Interviewer: This site mixes charged side chains with nonpolar patches and exposed backbone, spread over helices, loops and a strand. How does a nanobody cover the greasy parts while satisfying the polar ones? The target is an F420-non-reducing hydrogenase iron-sulfur subunit D domain-containing protein.

Its sequence: MYEPKIIGYLCTYCSYPGADLAGTSRIKYPPNVNIIRVLCSGRVSPELILRTFREGADGVLVGGCHFGDCHFINGNHRTAKRIPILKKILEYAGIEPQRLRLEWISASEGERFAEVVKEFTETIQGLPPIREVLR

The starting nanobody: EVQLVESGGGLVQAGGSLRLSCAASGRTSSIETMGWFRQAPGKERTFVARIIWSSGSTYYADSVKGRFTISRDNAKNTVYLQMNSLKPEDTAIYYCAAIAKLNPYSHKPYWGQGTQVTVSS

Structure prediction before any mutation:
């Protein structure tokens, strides 16, 4: 199977520390994942996600805080409403919606982060490389 | 859960044709994309073709364009791969794949067991 390029937009308060915990606990997250820290998952715009795919990402993972834990009050609720709509926009734009995943990951969930990345990698491997889709 | 069963593989001479079928059962309403991959002896599994279930939009690897056609039968929850002008290089195990919705935010892949296609010169 080809190795997907995954970009992870992770909330600085929850999911980013969880991914960092996986690294310091010697739970390797795959080298095919590049993590970008964001202040809140609610700040990850549709335009940013679309650009990320057009620049060659095979998958985009958005990591946010569990409901009730969001530092910016409504950021995770906003993200929860946007992702299904964005998946439909991706389909219209010729990008398989399965390439976008949202997860709620706390700072203490390093093992869960690694499992999510593995599962997402396997999902993307059931699709063609993005560069073949977006020529 | 989704189960996929391939059929239609076999031995064929170069220049010949075969039609593969992949029947989906279980939670088939959750399927959003189906497709075919193949694995030649000693090689990695590679993409062949996929169809987006809702739109019927198709996509093909360069190596099979113009020779292979992916199609679907919604009533039977079945996807087909019509393989024409077969070459010895097409010899592989052909795997059916489905990507199914798990929740509004995530998906899960399902794979069939594979069907052997052998193209003799």
């Amino acid at each position: 199977m080809y190795e997907p390029k995954i970009i992870g937009y992770l909330c600085t308060y929850c999911s980013y520390p969880g991914a960092d915990l996986a690294g310091t606990s010697r739970i390797k997250y795959p080298p095919n994942v590049n993590i970008i820290r964001v202040l809140c998952s609610g700040r990850v715009s549709p335009e940013l996600i679309l650009r990320t795919f057009r620049e060659g990402a095979d998958g985009v993972l958005v990591g946010g805080c569990h409901f009730g834990d969001c530092h910016f009050i409504n950021g995770n609720h906003r993200t929860a409403k946007r992702i299904p709509i964005l998946k439909k926009i991706l389909e219209y734009a010729g990008i398989e919606p399965q390439r976008l995943r949202l997860e709620w990951i706390s700072a203490s969930e390093g093992e869960r982060f690694a499992e999510v990345v593995k599962e997402f990698t396997e999902t993307i491997q059931g699709l063609p490389p993005i560069r073949e889709v977006l020529r | 859960e989704v189960q996929l069963v391939e059929s239609g593989g076999g031995l064929v001479q170069a220049g010949g044709s075969l039609r593969l079928s992949c029947a989906a059962s279980g939670r088939t309403s959750s399927i959003e994309t189906m497709g075919w991959f193949r694995q030649a002896p000693g090689k990695e599994r590679t993409f062949v073709a996929r169809i987006i279930w809702s739109s019927g939009s198709t996509y093909y690897a360069d190596s099979v364009k113009g020779r292979f056609t992916i199609s679907r039968d919604n009533a039977k929850n079945t996807v087909y791969l019509q393989m024409n002008s077969l070459k010895p290089e097409d010899t592989a195990i052909y795997y059916c794949a489905a990507i199914a919705k798990l929740n509004p935010y995530s998906h899960k892949p399902y794979w069939g067991q594979g069907t052997q296609v052998t193209v003799s010169s």

Designer: That depends on the fit of each side chain. All structures and binding effects here are computed, with nothing measured. Numbering runs sequentially along each chain, without an antibody scheme. Each variant is compared with the parent sequence, meaning the best design so far.

Interviewer: Evaluate T33->R + Y105->R + S106->F. The binder's T33, in CDR1, grazes target Q98 and L127. In CDR3, Y105 lies against A80, I83, P84 and L102, with hydrogen bonds to target backbone, and S106 touches R101.

Designer: It is predicted to underperform the parent by far, with no reliable binding pose. Putting a charge where Y105 covers nonpolar residues may be costly, but the three mutations can't be separated.

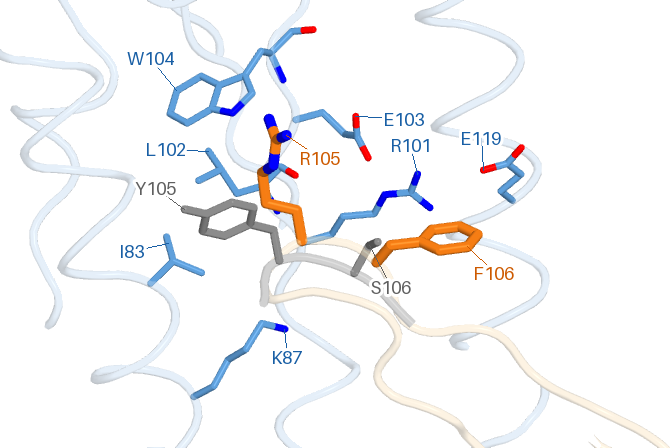
Y105->R and S106->F laid onto the parent's pose near target I83, R101 and L102, with old side chains gray, new ones orange and target residues blue. Dashes in these pictures mark polar contacts in a single prediction; some don't hold up in repeat predictions, and the text doesn't count them.

Interviewer: Does S54->K + Y59->K + H107->T do anything to binding? In the binder's CDR2, S54 hydrogen-bonds to target E91, and Y59 meets P128, E132 and V133. H107, in CDR3, touches K87 and Q98, and its backbone bonds to T123.

Designer: Yes, it greatly weakens predicted binding, and no convincing complex forms. Nearby glutamates evidently don't guarantee that lysines help, though no single mutation can be blamed.

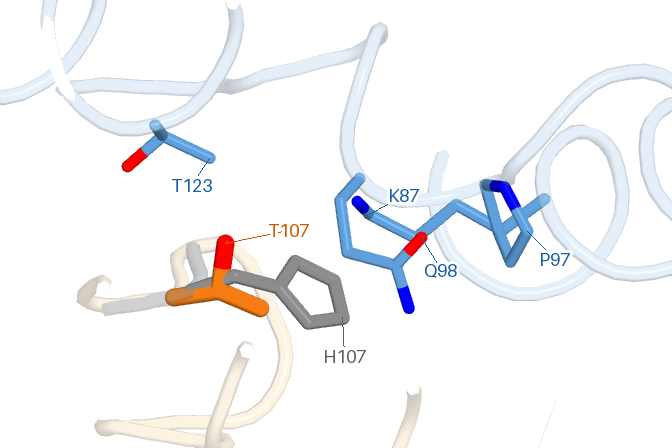
H107->T beside target K87, Q98 and T123.

Interviewer: The binder's R50, in CDR2, forms a salt bridge with target E96 and rests on P128. After R50->G, does it bind more or less avidly?

Designer: Less avidly, the prediction says, and the pose becomes uncertain. Glycine offers neither the charge nor the long side chain, so both contacts presumably go.

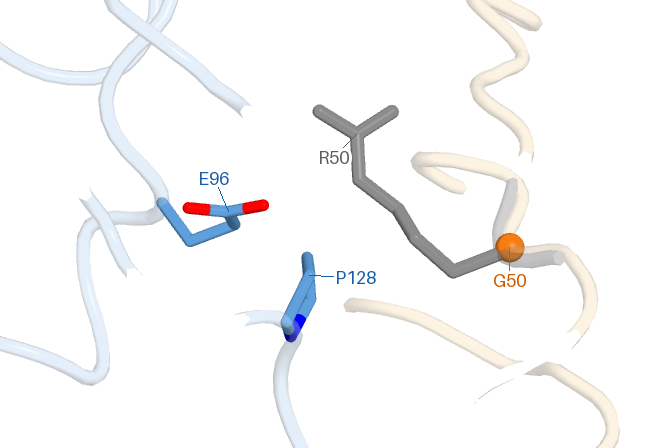
R50->G laid onto the parent's pose, with target E96 and P128.

Interviewer: Rank T33->I against the parent, whose threonine only brushes target Q98 and L127.

Designer: The variant appears stronger in the prediction and becomes the parent sequence. I33 packs against E96 and Q98. Even polar side chains have nonpolar stems, and isoleucine probably reaches them while keeping threonine's branched shape.

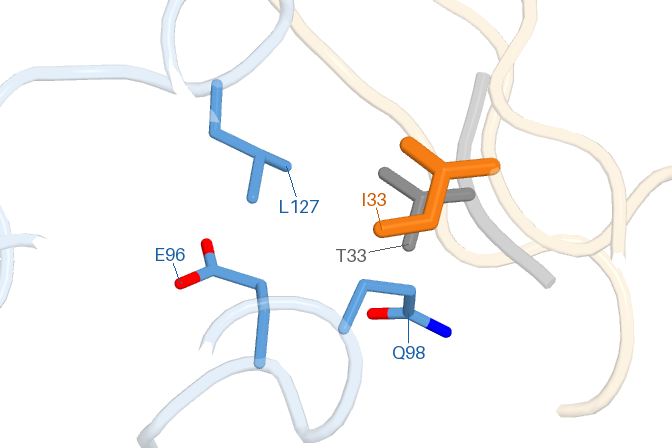
T33->I among target E96, Q98 and L127.

Interviewer: How does I99->F + K108->H + P109->R compare? In the binder's CDR3, I99 sits on target Q98 and G126, K108 skims T123, and P109 rests on E122 and T123.

Designer: It is expected to fall far below the parent, and no dependable pose emerges. Two larger side chains facing the same target helix could crowd it, but this combination doesn't isolate a cause.

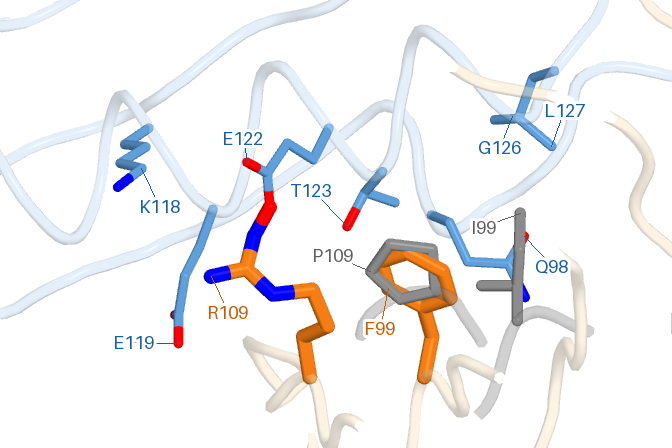
I99->F and P109->R near target Q98, E122, T123 and G126.

Interviewer: Does I99->F alone, replacing that contact with Q98 and G126, affect binding?

Designer: Yes, it sharply weakens modelled binding, again without a trustworthy pose. This mutation is damaging enough by itself. Target G126 has no side chain, so the binder probably sits close to the helix there, leaving little room for a ring.

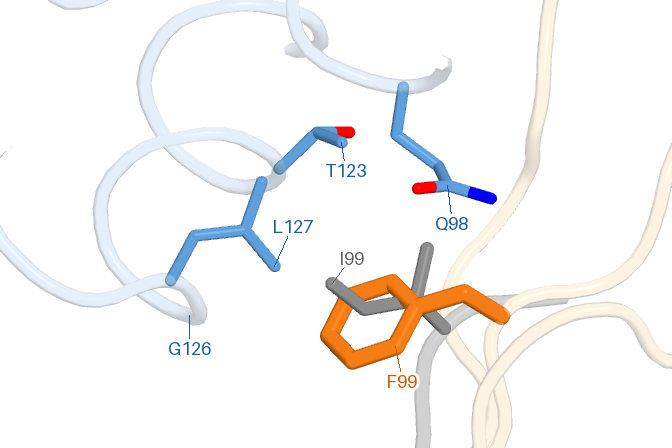
I99->F with target Q98, T123, G126 and L127.

Interviewer: The binder's E32, in CDR1, hydrogen-bonds to target Q98. Is binding more or less avid after E32->D?

Designer: Less avid, by prediction. D32 keeps the bond, but a salt bridge from binder D62 to target R135 disappears. Perhaps the shorter side chain shifts the binder as it reaches for Q98; the local contacts don't explain the loss.

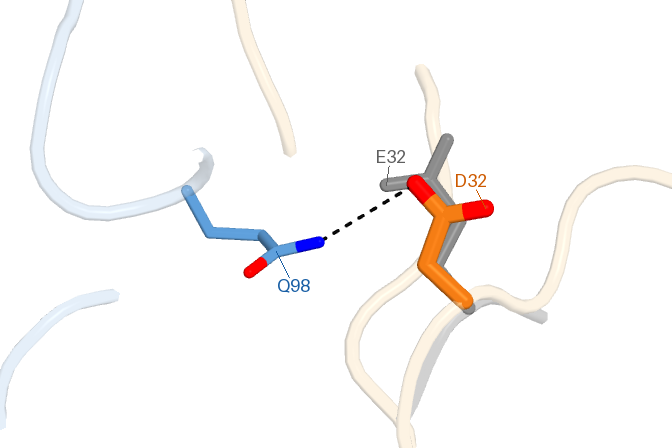
E32->D next to target Q98.

Interviewer: Which binds more strongly, P109->Y or the parent, with its proline against target E122 and T123?

Designer: The parent is predicted to, by a wide margin. Y109 touches the same residues, but binder I99 leaves G126, H107 loses its backbone bond to T123, and the D62 bridge to R135 goes. The bulky ring probably pushes CDR3 off the helix.

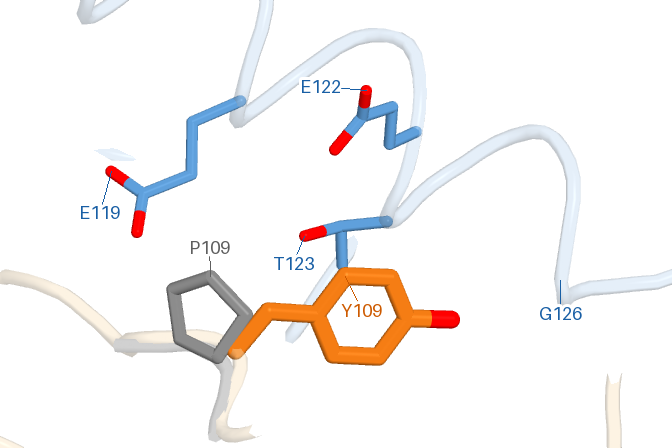
P109->Y with the parent laid onto the variant's pose, near target E122, T123 and G126.

Interviewer: Evaluate S57->N + S106->Y + H107->S. The binder's S57, in CDR2, has no lasting target contact. S106 touches R101, while H107 touches Q98 and bonds through its backbone to T123.

Designer: It probably outperforms the parent in the model, and all three mutations carry forward. N57 still has no stable partner, Y106 lies on R101, and S107 keeps both of histidine's contacts. Binder E32 also gains packing against Q98. An aromatic face suits arginine's flat, charged end, which may help, but the credit belongs to the set.

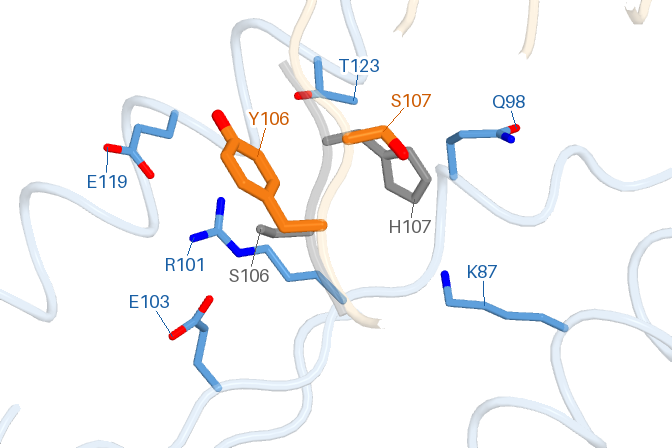
H107->S and S106->Y near target Q98, R101 and T123.

Interviewer: Does R50->Y + P104->L + Y105->D change anything? The binder's R50 pairs with target E96, P104 in CDR3 grazes K87, and Y105 covers I83 and L102.

Designer: Yes, computed binding is much weaker, with no credible pose. Removing a salt bridge and placing a carboxylate against nonpolar residues are both plausible costs, though their shares are unknown.

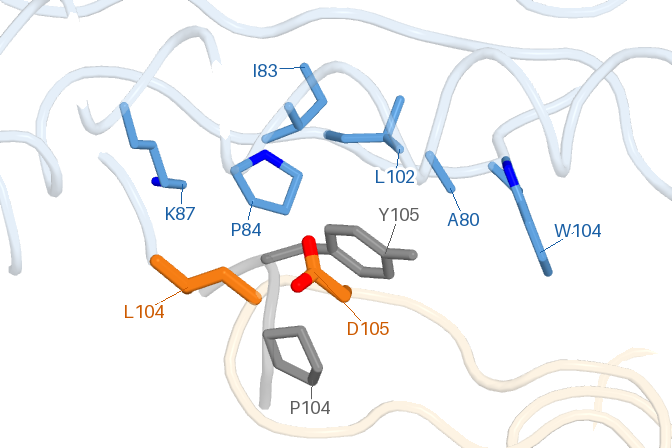
Y105->D and P104->L near target I83, K87 and L102.

Interviewer: Next is R50->W + Y106->K + P109->A, at the binder positions contacting target E96, R101, and E122 with T123, respectively. More or less avid?

Designer: Much less, the model suggests. W50 touches E96 and P128 but can't form the salt bridge. K106 pairs with E103, yet brings its positive charge close to R101. A109 reaches only T123, and binder Y59 loses P128 and V133. The new ion pair apparently can't offset the combined losses.

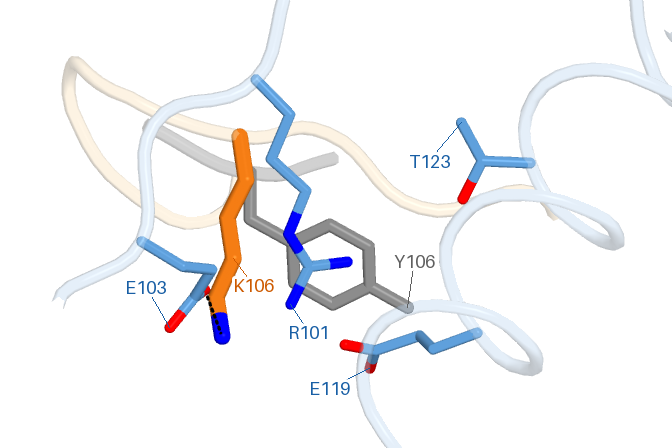
Y106->K among target R101, E103 and E119.

Interviewer: Rank R50->K against the parent, where arginine supplies the bridge to target E96.

Designer: The parent has the stronger predicted binding. K50 keeps the bridge, but binder I33 loses E96, F37 loses M1, and Y59 loses P128. Charge alone seems insufficient; arginine's reach and broad tip may hold the neighboring contacts in place.

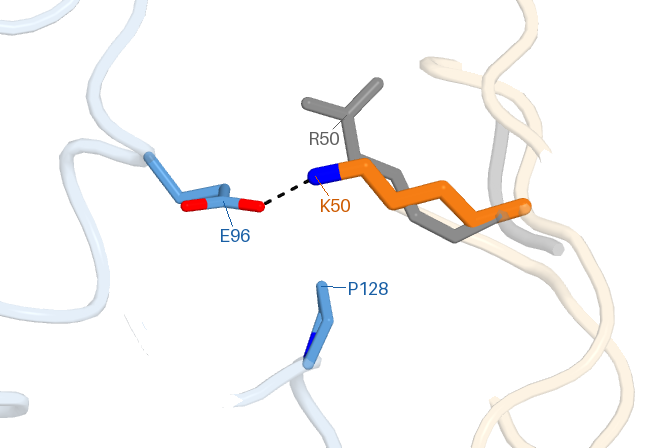
R50->K with target E96 and P128.

Interviewer: How does Y59->R + Y105->H + Y106->F fare? The binder's Y59 contacts target P128, E132 and V133, Y105 covers I83 and L102, and Y106 lies on R101.

Designer: It probably matches the parent in predicted binding, so the parent stays. R59 touches V133 and bonds to its backbone, H105 only skims K87, R101 and L102, and F106 meets R101 and E119. Binder F47 gains P129 and R50 gains P128, while E32 and I33 lose packing on Q98. Gains and losses may cancel, so none of these tyrosines looks irreplaceable.

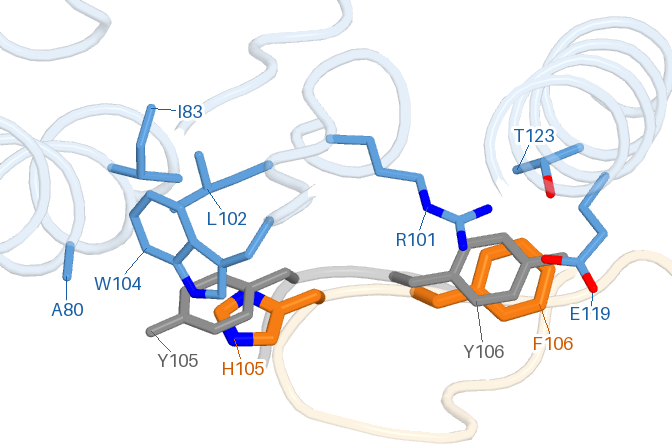
Y105->H and Y106->F near target I83, R101, L102 and E119.

Interviewer: Does P109->V do anything? That proline still rests on target E122 and T123.

Designer: Yes, it strengthens predicted binding, and this variant becomes the parent sequence. V109 keeps both contacts, and binder Y106 now reaches E103 too. Valine is still compact and nonpolar, and releasing proline's backbone constraint may let CDR3 settle better.

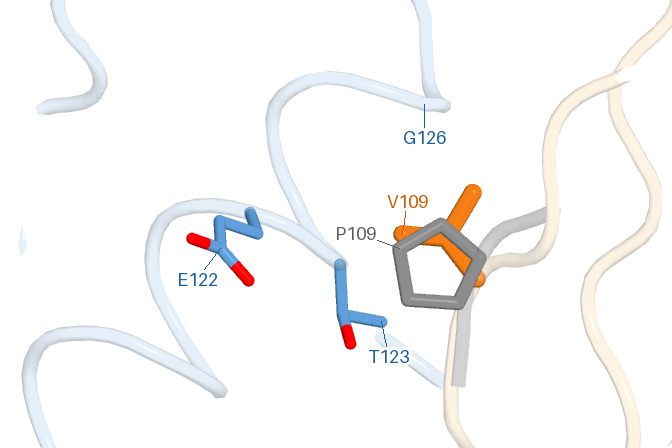
P109->V against target E122, T123 and G126.

Interviewer: The binder's I33 packs against target E96 and Q98. Does I33->F make it more or less avid?

Designer: Less avid, it seems from the prediction. F33 touches L127 instead of those two, while binder Y59 loses packing on E132 and I99 loses G126. The ring probably doesn't fit isoleucine's spot and disturbs its surroundings.

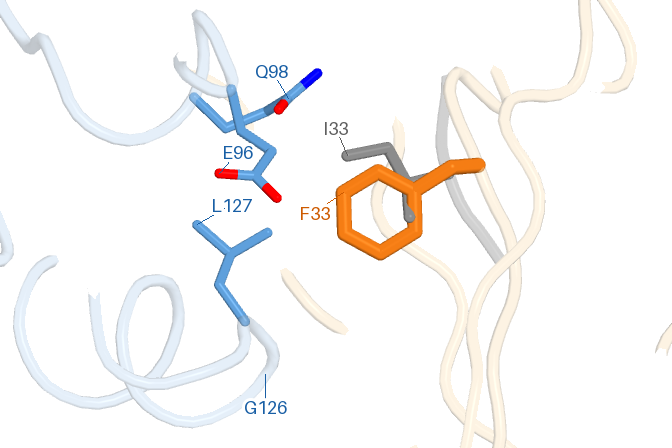
I33->F among target E96, Q98 and L127.

Interviewer: Rank V109->Q against the parent, with valine on target E122 and T123.

Designer: The parent is expected to bind far more strongly. Q109 retains only E122. Binder R45 and Y59 gain hydrogen bonds to M1 and E132, but I33 loses E96, F37 loses L127, and Y59 loses V133. A longer, polar side chain seems to shift the interface at the expense of packing.

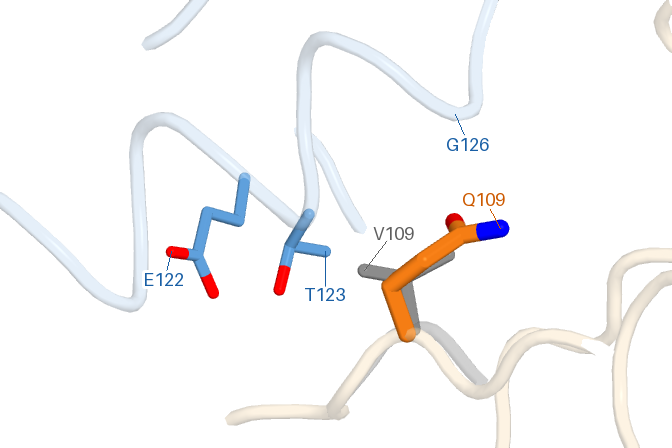
V109->Q beside target E122, T123 and G126.

Interviewer: Evaluate V109->F, replacing the same valine contacts.

Designer: It is predicted to underperform the parent badly. F109 moves to T123 and G126. Hydrogen bonds appear with target M1 and E132, but binder I33, F37 and R45 lose packing on E96, L127 and M1, respectively. As with tyrosine, the likely trouble is bulk.

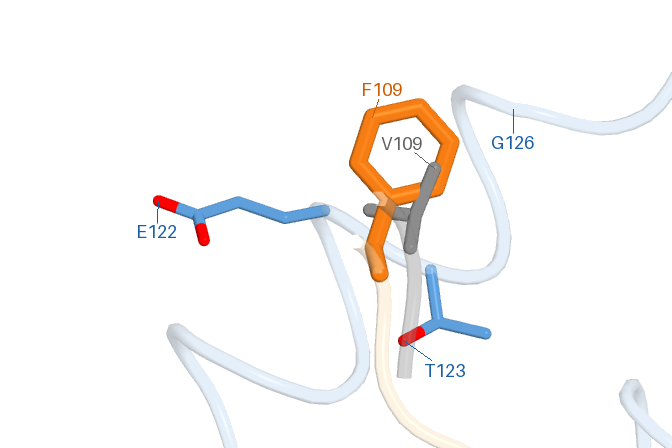
V109->F beside target E122, T123 and G126.

Interviewer: Does I33->D affect binding, given isoleucine's contacts with target E96 and Q98?

Designer: Yes, it severely weakens predicted binding, and no pose is well supported. Aspartate gives up nonpolar surface and would put a negative charge beside E96, probably causing repulsion.

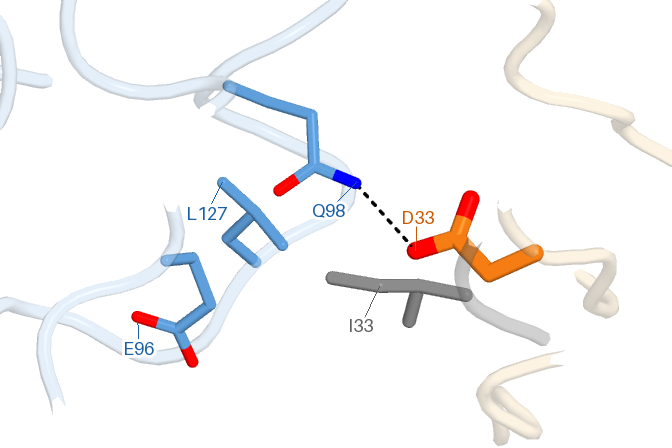
I33->D near target E96, Q98 and L127.

Interviewer: Which design is best overall?

Designer: The one carrying T33->I + S57->N + S106->Y + H107->S + P109->V. It is predicted to bind far better than the start, with a confidently modelled interface.

Its sequence: EVQLVESGGGLVQAGGSLRLSCAASGRTSSIEIMGWFRQAPGKERTFVARIIWSSGNTYYADSVKGRFTISRDNAKNTVYLQMNSLKPEDTAIYYCAAIAKLNPYYSKVYWGQGTQVTVSS

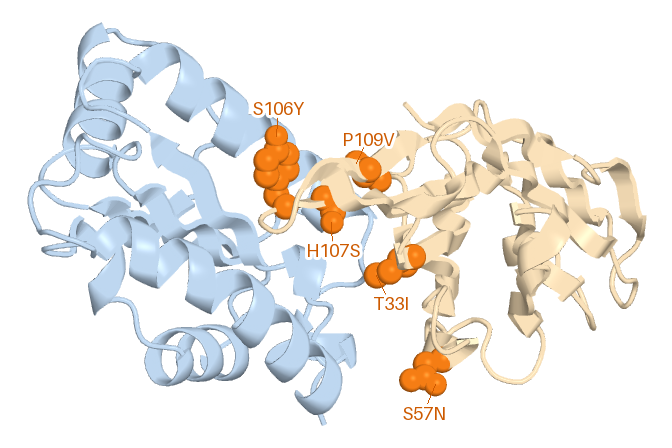
The final complex, with the target pale blue, the binder pale orange and side chains that differ from the start as orange spheres.

Interviewer: What does this target want from a binder?

Designer: The predictions favor branched, nonpolar side chains of modest size at three binder positions: isoleucine at 33 against target E96 and Q98, isoleucine at 99 against Q98, G126 and L127, and valine at 109 against E122 and T123. For polar contacts, they prefer arginine at 50 for E96 and glutamate at 32 for Q98, over shorter side chains of the same charge.

Around these, binder Y105 covers target I83 and L102, Y106 lies across R101 and E103, S107 bonds through its backbone to T123, and Y59 meets P128, E132 and V133. The evidence for those choices comes only from combined mutations. Framework residues F37, R45, F47 and W111 cover the area around target M1 and G126 to P128, though they are never varied.

The predictions argue against aromatic rings at binder positions 33, 99 and 109, an acid at 33, and glutamine at 109. Here, a new hydrogen bond or salt bridge is not expected to pay when it comes with lost packing elsewhere.